# Nanobody substitutions against a UPF0033 domain

A lone aspartate supplies the only acidic side chain in this binding site, on a mostly helical surface rich in lysines, glutamines and nonpolar groups. The target is a UPF0033 domain-containing protein from Sutterellaceae, possibly one domain of it, and the binder is a nanobody. All structures and binding effects here are predictions and may be mistaken.

Target sequence: MEDLTVNSEIDTKGTKCPMPMLKTKKALAKMLSGEVLRILATDPHAEIDLKQFAQQTGHEFISSNLEDGVYVILMRRK

Starting nanobody: QVQLQESGGGLVQAGGSLRLSCAASGITSSIFFMAWYRQTPGKQRERIAIIYSGGVTGYVDSVKGRFTISRDDAKNTMYLQMNSLIPEDTAVYYCNLLLFDDDDAEAFWGRGTQVTVSS

The predicted pose of the binder on its target:
């Protein structure tokens, strides 16, 4: 993983589709190009939706790790 | 105004097939995805199939291989082909649409169509 600096983080634990993706979209809109967002989610749909969101918008889906029932997702603002 | 209308539900014997349709009208924003949910009494709605605007599909394990989601963009209509139905598939099936509007997103739901699978 080449980019280890996290610029912002949002917590979407306990929410379900579409809330994690909506919060992510709003957070990325406020960030500068190249900045990294960490997303915490518990809905397994969030990981899949965010991968497609990145692909459709041009944001980068960096990684996803499942830690004790929580998806820890990193995305980079395009 | 956005409207979603499901059709194609009904009563079918186990092992049978049904095809659900969801016609969407009044769309003025970009579609992110269309999806099918189902709900049994006393439980929360479950997203079982999704098709994103780019054509990528997803399914939960319980329907994978038996259900197929598809979309006709010219008609703004989504379909769910349900094969090899089992009594556990009995539920109200809802059409779901997620639209993007700049900095916001809005979900729309159909009224639902009952699917009943008899043993």
């Amino acid at each position: 993983m080449e980019d280890l600096t996290v610029n912002s983080e949002i917590d979407t634990k306990g929410t379900k589709c579409p809330m994690p993706m909506l919060k992510t979209k709003k957070a990325l809109a406020k960030m500068l190009s190249g900045e990294v967002l960490r997303i915490l989610a518990t809905d397994p749909h969030a990981e899949i939706d965010l991968k497609q969101f990145a692909q459709q918008t041009g944001h980068e889906f960096i990684s996803s790790n499942l830690e004790d029932g929580v998806y820890v997702i990193l995305m980079r603002r395009k | 105004q956005v409207q979603l209308q499901e059709s194609g539900g009904g009563l079918v014997q186990a092992g049978g097939s049904l095809r659900l349709s969801c016609a969407a009208s009044g769309i003025t924003s970009s579609i992110f995805f269309m999806a099918w949910y189902r709900q049994t009494p006393g439980k929360q709605r479950e997203r079982i199939a999704i098709i994103y605007s780019g054509g990528v599909t997803g399914y939960v394990d319980s329907v994978k291989g038996r259900f197929t989601i598809s979309r006709d963009d010219a008609k703004n209509t989504m379909y769910l082909q349900m094969n090899s139905l089992i009594p556990e598939d009995t539920a109200v099936y809802y059409c779901n649409l997620l639209l993007f509007d700049d900095d916001d997103a809005e979900a729309f739901w159909g009224r639902g169509t009952q699917v009943t699978v008899s043993s």

Numbering is sequential along each chain, with no antibody scheme. Every substitution is made in the binder's running best, and the contact partners named belong to the target.

## Candidate 1

Q: In CDR2, Y52 hydrogen-bonds to target D49 and packs against D49 and Q52, while S53 hydrogen-bonds to Q56. What follows from Y to T at position 52 and S to Q at position 53?

A: The pair is predicted to be very harmful. No reliable pose emerges. Threonine may be too short to reach D49, though either substitution could be responsible.

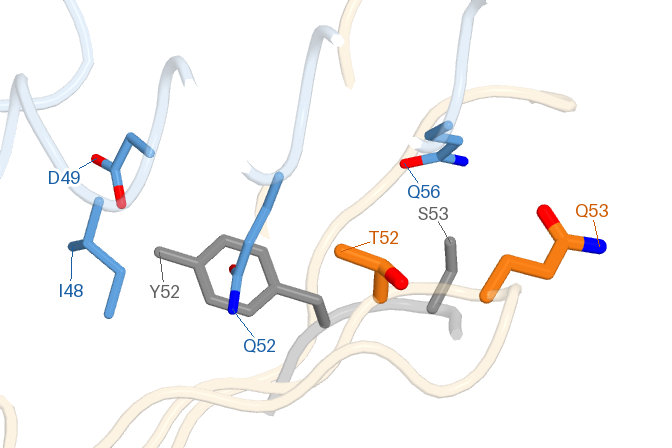
Y to T at 52 and S to Q at 53 near target D49, Q52 and Q56, with old side chains gray, new ones orange and target residues blue. Throughout, dashed lines are the polar contacts of just the one model drawn; the text goes by what most predictions agree on, which may be fewer bonds.

## Candidate 2

Q: L98 in CDR3 only grazes target P18 and M21. How does L to V at position 98 fare?

A: It is predicted to be harmless, without gain, and is not kept. Valine packs against P18, so a smaller nonpolar group apparently suffices.

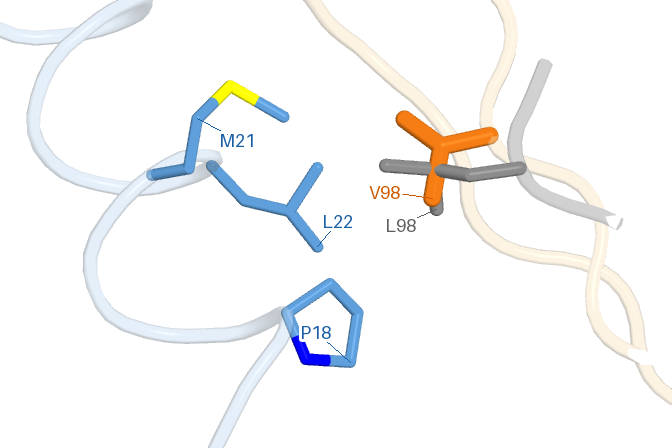
L to V at 98 beside target P18, M21 and L22.

## Candidate 3

Q: Y52 bonds to target D49, and the backbone of D102 in CDR3 to K25. What about Y to S at position 52 with D to S at position 102?

A: Together they are expected to reduce affinity sharply. The model finds no convincing placement. Serine retains a hydroxyl but probably lacks tyrosine's reach.

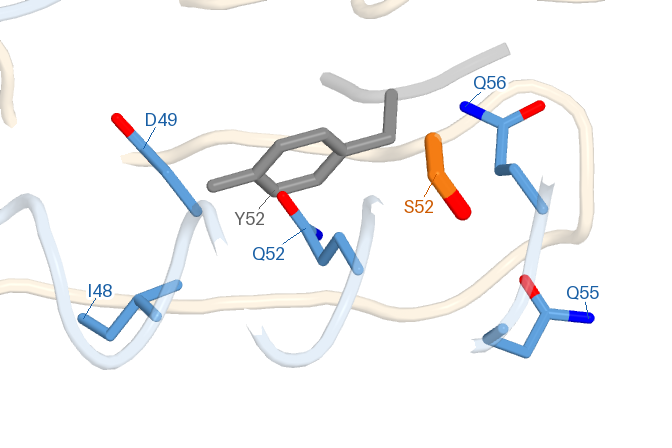
Y to S at 52 near target D49 and Q52.

## Candidate 4

Q: Y52 rests on target D49 and Q52, while D103 brushes K25, K26 and A29. How do Y to V at position 52 and D to I at position 103 compare?

A: The combination is computed to be strongly unfavorable. Its pose is uncertain. Valine's side chain cannot hydrogen-bond to D49, which is a likely cause.

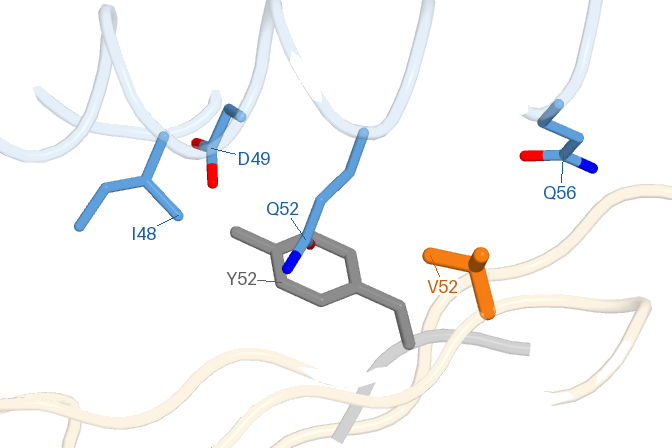
Y to V at 52 near target D49 and Q52.

## Candidate 5

Q: In CDR2, G54 scarcely meets target Q56, and T57 has no stable contact. What do G to N at position 54 and T to I at position 57 do?

A: They are expected to enhance affinity and join the running best. N54 hydrogen-bonds to target Q52 and Q56 and packs on Q56, while I57 makes no lasting contact. Pairing amides plausibly helps, but neither substitution is tested alone.

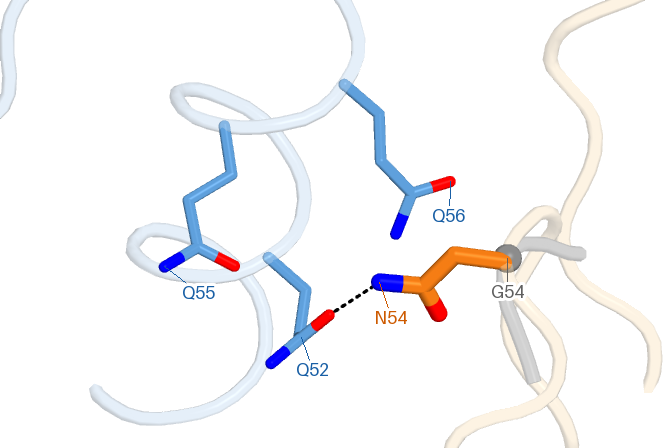
G to N at 54 beside target Q52, Q55 and Q56.

## Candidate 6

Q: In CDR3, D101 has a backbone hydrogen bond to target K25, and D104 skims K25 and K26. What comes of D to V at position 101 and D to M at position 104?

A: This pair is computed to be unfavorable. V101 loses steady contact, and M104 only grazes K25. Removing negative charge near lysines, or shifting the loop, may explain it.

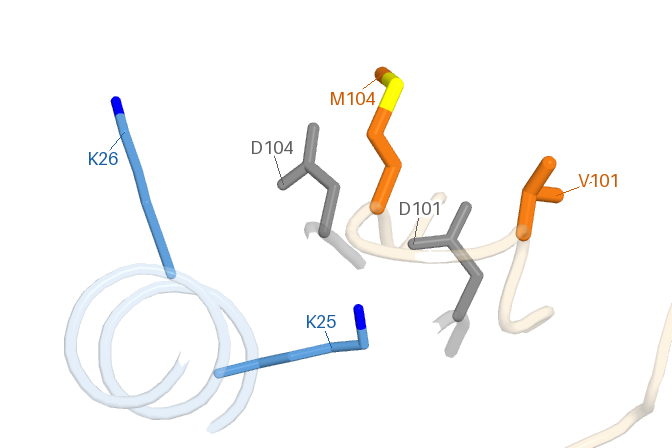
D to V at 101 and D to M at 104 near target K25 and K26.

## Candidate 7

Q: G58 in CDR2 has no consistent target contact. What is the effect of G to H at position 58?

A: Predicted to be helpful, it enters the running best. Histidine packs against target I48, probably covering nonpolar surface that glycine leaves exposed.

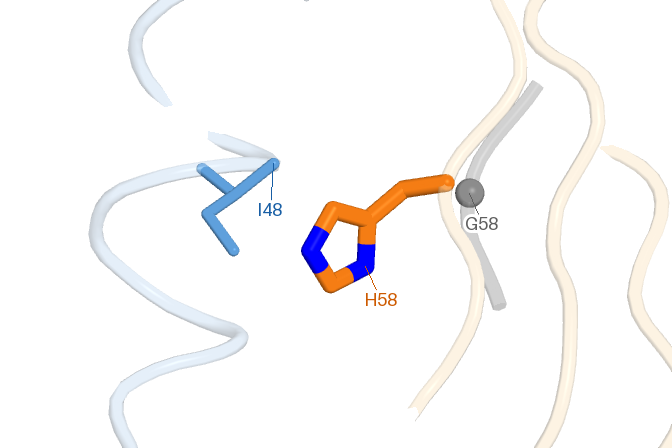
G to H at 58 beside target I48.

## Candidate 8

Q: D104 now packs against target K26. What does D to M at position 104 do alone?

A: It is computed to be neutral and is set aside. Methionine merely brushes K25. This charge seems dispensable, pointing to position 101, or the combination, as the trouble in candidate 6.

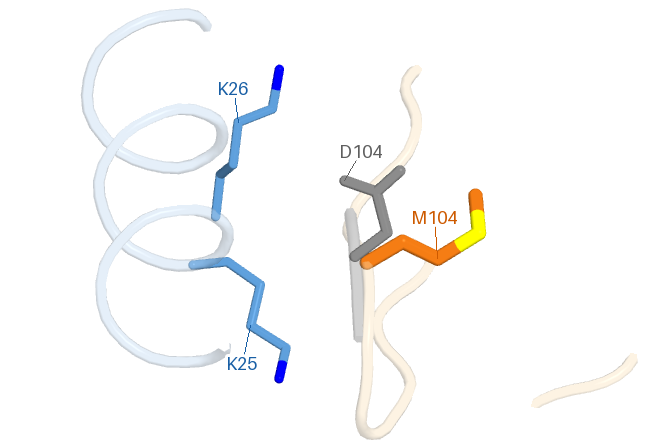
D to M at 104 near target K25 and K26.

## Candidate 9

Q: F33 in CDR1 packs against target F53. How does F to N at position 33 turn out?

A: Affinity is expected to stay level, so F33 remains. N33 hydrogen-bonds to target Q56, while binder I31 leaves T57, and binder S53 and N54 lose some contact with Q56. Gains and losses may cancel.

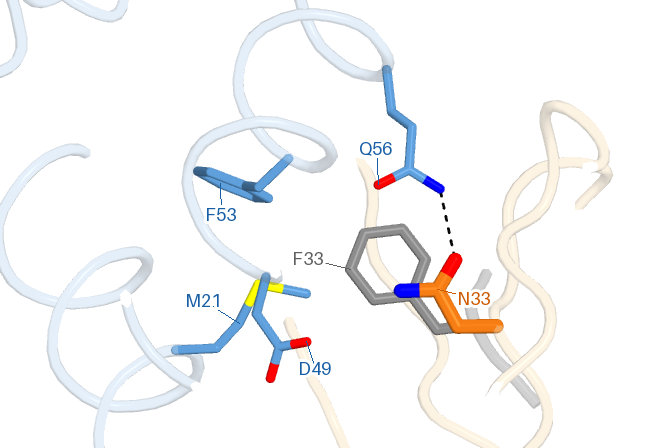
F to N at 33 near target F53 and Q56.

## Candidate 10

Q: Y52 bonds to target D49, and D103 lightly touches K25 and A29. What follows from Y to Q at position 52 and D to E at position 103?

A: A large reduction in affinity is expected. The new glutamine bonds to target Q52 and Q56 instead of D49, and E103 packs on A29. Binder I31, S53 and N54 each lose contacts. Bonds to glutamines apparently cannot replace the link to D49.

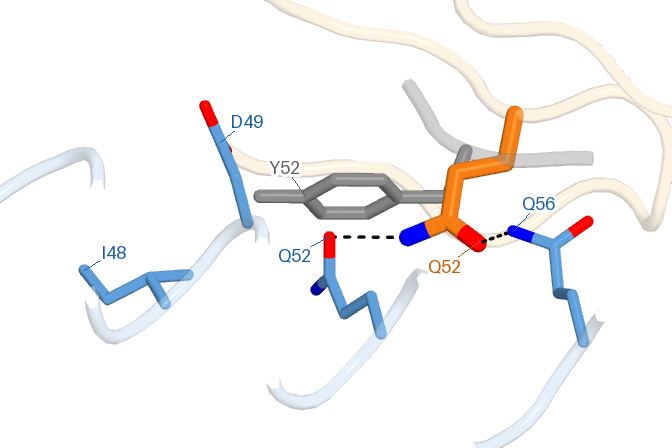
Y to Q at 52 among target D49, Q52 and Q56.

## Candidate 11

Q: F33 lies against target F53, and A105 in CDR3 against L22 and K25. What about F to P at position 33 with A to Y at position 105?

A: The pair is computed to be favorable and becomes part of the running best. P33 has no steady contact, while Y105 packs on target K25, K26 and A29. Binder L99 gains a backbone hydrogen bond to K25, and D102 a salt bridge to it. Binder I31 moves from T57 to Q56, which binder S53 releases.

An aromatic ring suits the long hydrocarbon stems of lysines and may settle CDR3, though proline could also contribute.

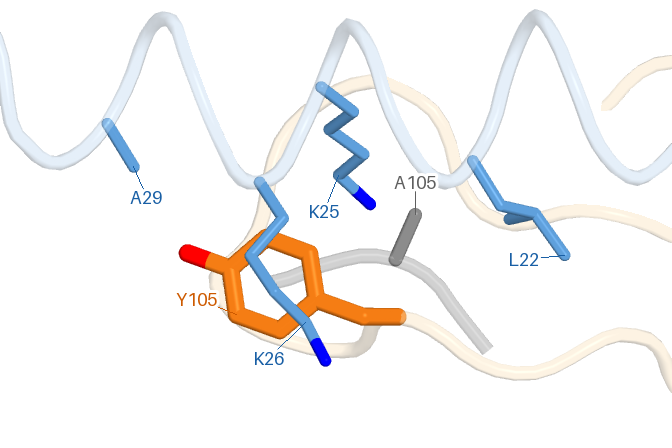
A to Y at 105 beside target K25, K26 and A29.

## Candidate 12

Q: Y52 bonds to target D49, and F100 in CDR3 packs on M21 and F53. How do Y to E at position 52 and F to G at position 100 fare?

A: They are predicted to be severely harmful. No dependable pose remains. Glutamate may repel D49, and glycine may leave the nonpolar patch uncovered.

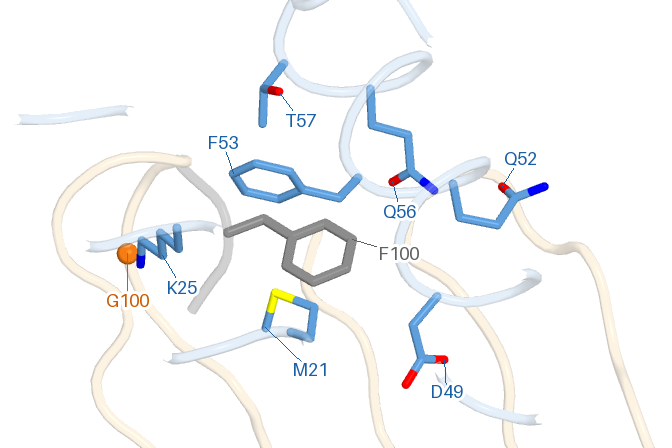
F to G at 100, overlaid on the earlier design's pose, near target M21 and F53.

## Candidate 13

Q: The backbone of D104 now hydrogen-bonds to target K25. What does D to N at position 104 change?

A: The substitution is predicted to be harmless but no better, and is dropped. Asparagine keeps the backbone bond, again suggesting that charge matters little here.

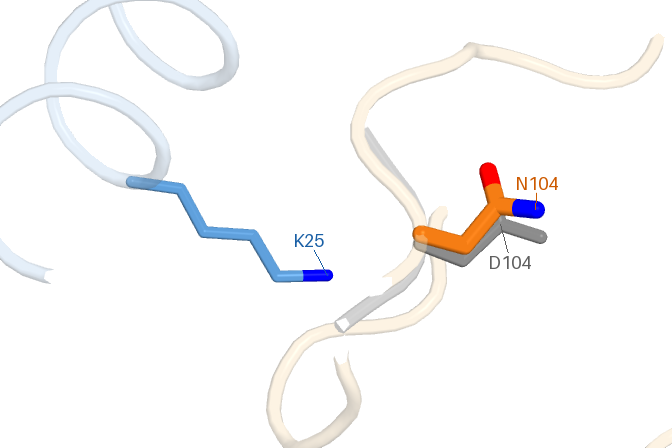
D to N at 104 beside target K25.

## Candidate 14

Q: F100 covers target M21 and F53, and Y105 covers K25, K26 and A29. What results from F to L at position 100 and Y to A at position 105?

A: These are expected to reduce affinity. L100 keeps the same partners, and A105 touches L22, K25 and K26. Binder L98 leaves L22, and the L99 bond and D102 salt bridge to K25 vanish. This fits a supporting role for Y105, although leucine may share the cost.

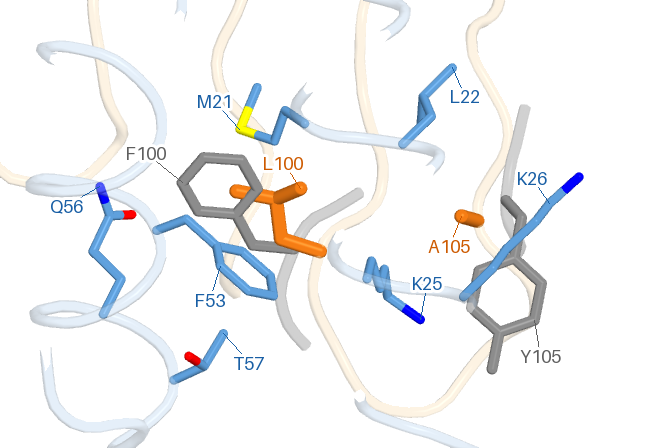
F to L at 100 and Y to A at 105 near target M21, K25, K26 and F53.

## Candidate 15

Q: N54 hydrogen-bonds to target Q52 and packs on Q56. How does N to S at position 54 compare?

A: It is computed to be neutral, so N54 stays. Serine preserves both contacts, and binder Y52 gains packing on I48. Either small polar side chain seems adequate.

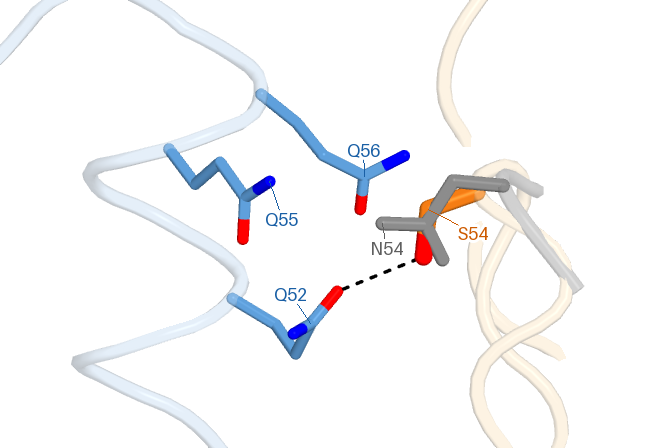
N to S at 54 beside target Q52 and Q56.

## Candidate 16

Q: Y52 bonds to target D49 and packs on Q52. What does Y to T at position 52 do by itself?

A: Alone, it is computed to be highly unfavorable. The complex has no trustworthy pose. This isolates the tyrosine's importance, probably as a ring that carries a hydroxyl out to D49.

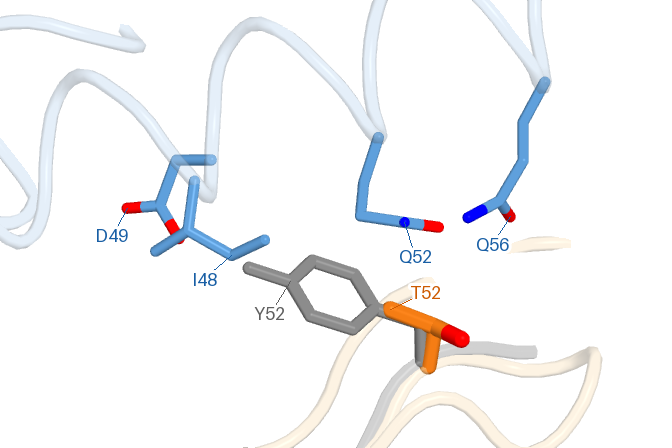
Y to T at 52, overlaid on the earlier design's pose, near target D49 and Q52.

## Candidate 17

Q: Y52 bonds to target D49, and D102 holds K25 by backbone bond and salt bridge. What about Y to D at position 52 with D to L at position 102?

A: Affinity is expected to fall steeply. No clear binding arrangement appears. Aspartate may repel D49, and leucine cannot form a salt bridge.

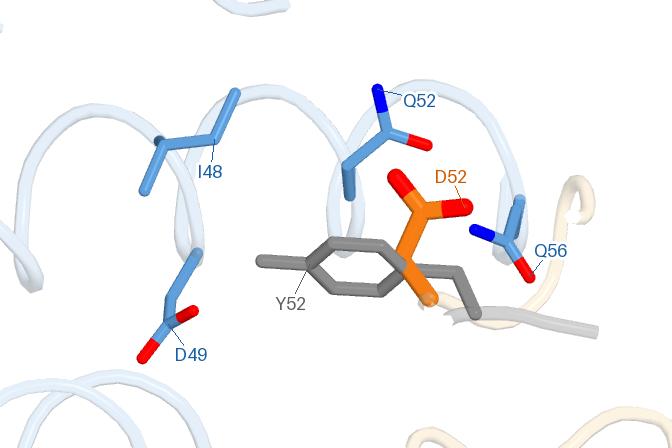
Y to D at 52, overlaid on the earlier design's pose, near target D49 and Q52.

## Candidate 18

Q: V56 in CDR2 packs on target Q52, and Y105 on K25, K26 and A29. What follows from V to I at position 56 and Y to R at position 105?

A: The pair is predicted to be very harmful. The binder cannot be placed with confidence. Arginine could be repelled by the lysines, though crowding by isoleucine is also possible.

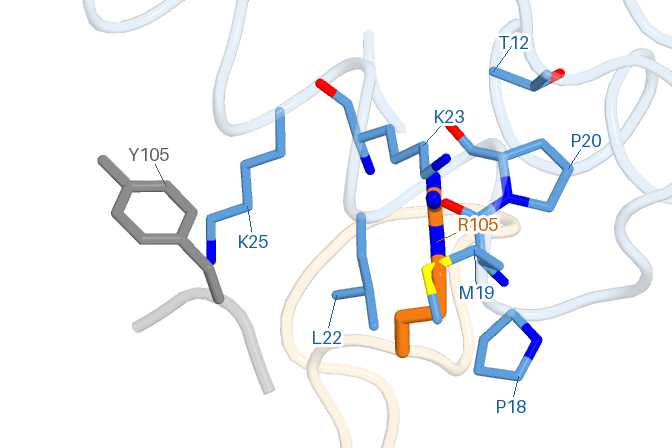
Y to R at 105, overlaid on the earlier design's pose, near target L22, K23 and K25.

## Candidate 19

Q: I31 in CDR1 packs on target Q56, and Y52 bonds to D49. How do I to L at position 31 and Y to F at position 52 fare?

A: Together they are computed to be strongly unfavorable. L31 loses steady contact, while F52 packs on target D49 and Q52 without the hydrogen bond. Binder S53 regains Q56, and F100 and D101 engage K25 as L99 and D102 release it. The missing hydroxyl is a likely cause, though leucine may contribute.

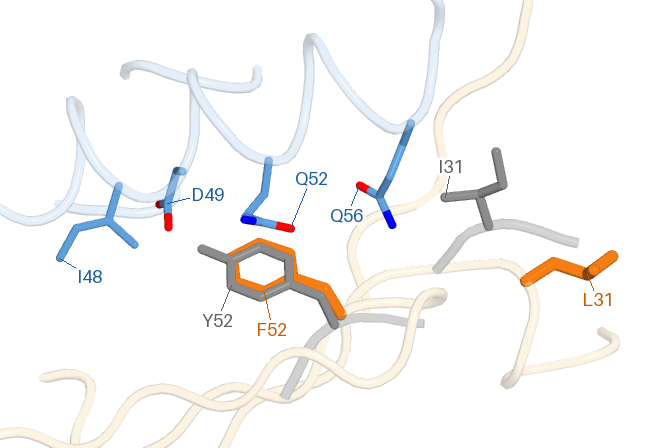
I to L at 31 and Y to F at 52 near target D49, Q52 and Q56.

## The final design

Candidate 11 is the overall best, carrying P33, N54, I57, H58 and Y105. It is computed to be far more favorable than the start, with a confidently modelled interface.

Final sequence: QVQLQESGGGLVQAGGSLRLSCAASGITSSIFPMAWYRQTPGKQRERIAIIYSNGVIHYVDSVKGRFTISRDDAKNTMYLQMNSLIPEDTAVYYCNLLLFDDDDYEAFWGRGTQVTVSS

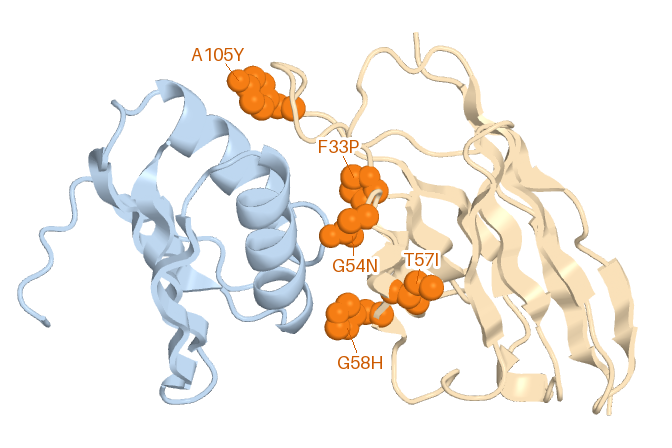
The final complex, with the target pale blue, the binder pale orange and side chains that differ from the start as orange spheres.

## What this target wants

The predictions favor tyrosine at binder position 52, hydrogen-bonded to target D49. Every candidate replacing it is predicted to be very harmful, although only threonine is tested alone. The unvaried framework also takes part: R47 forms a salt bridge with D49 and contacts H45, Y37 meets C17, and W109 meets P18.

Nearby, the predictions favor a small polar residue at binder position 54 for the glutamines and histidine at 58 against target I48. In CDR3, they favor nonpolar side chains at 98 and 100 over target P18, M21 and F53. Around target K25, they favor backbone hydrogen bonds, aspartate at binder 102 and tyrosine at 105, though these side chains are changed only in pairs. Binder positions 33 and 104 appear tolerant.

Above all, the predictions argue against shortening binder Y52 or removing its hydroxyl. More tentatively, they disfavor glycine at 100 and positive charge at 105, beside the target's lysines.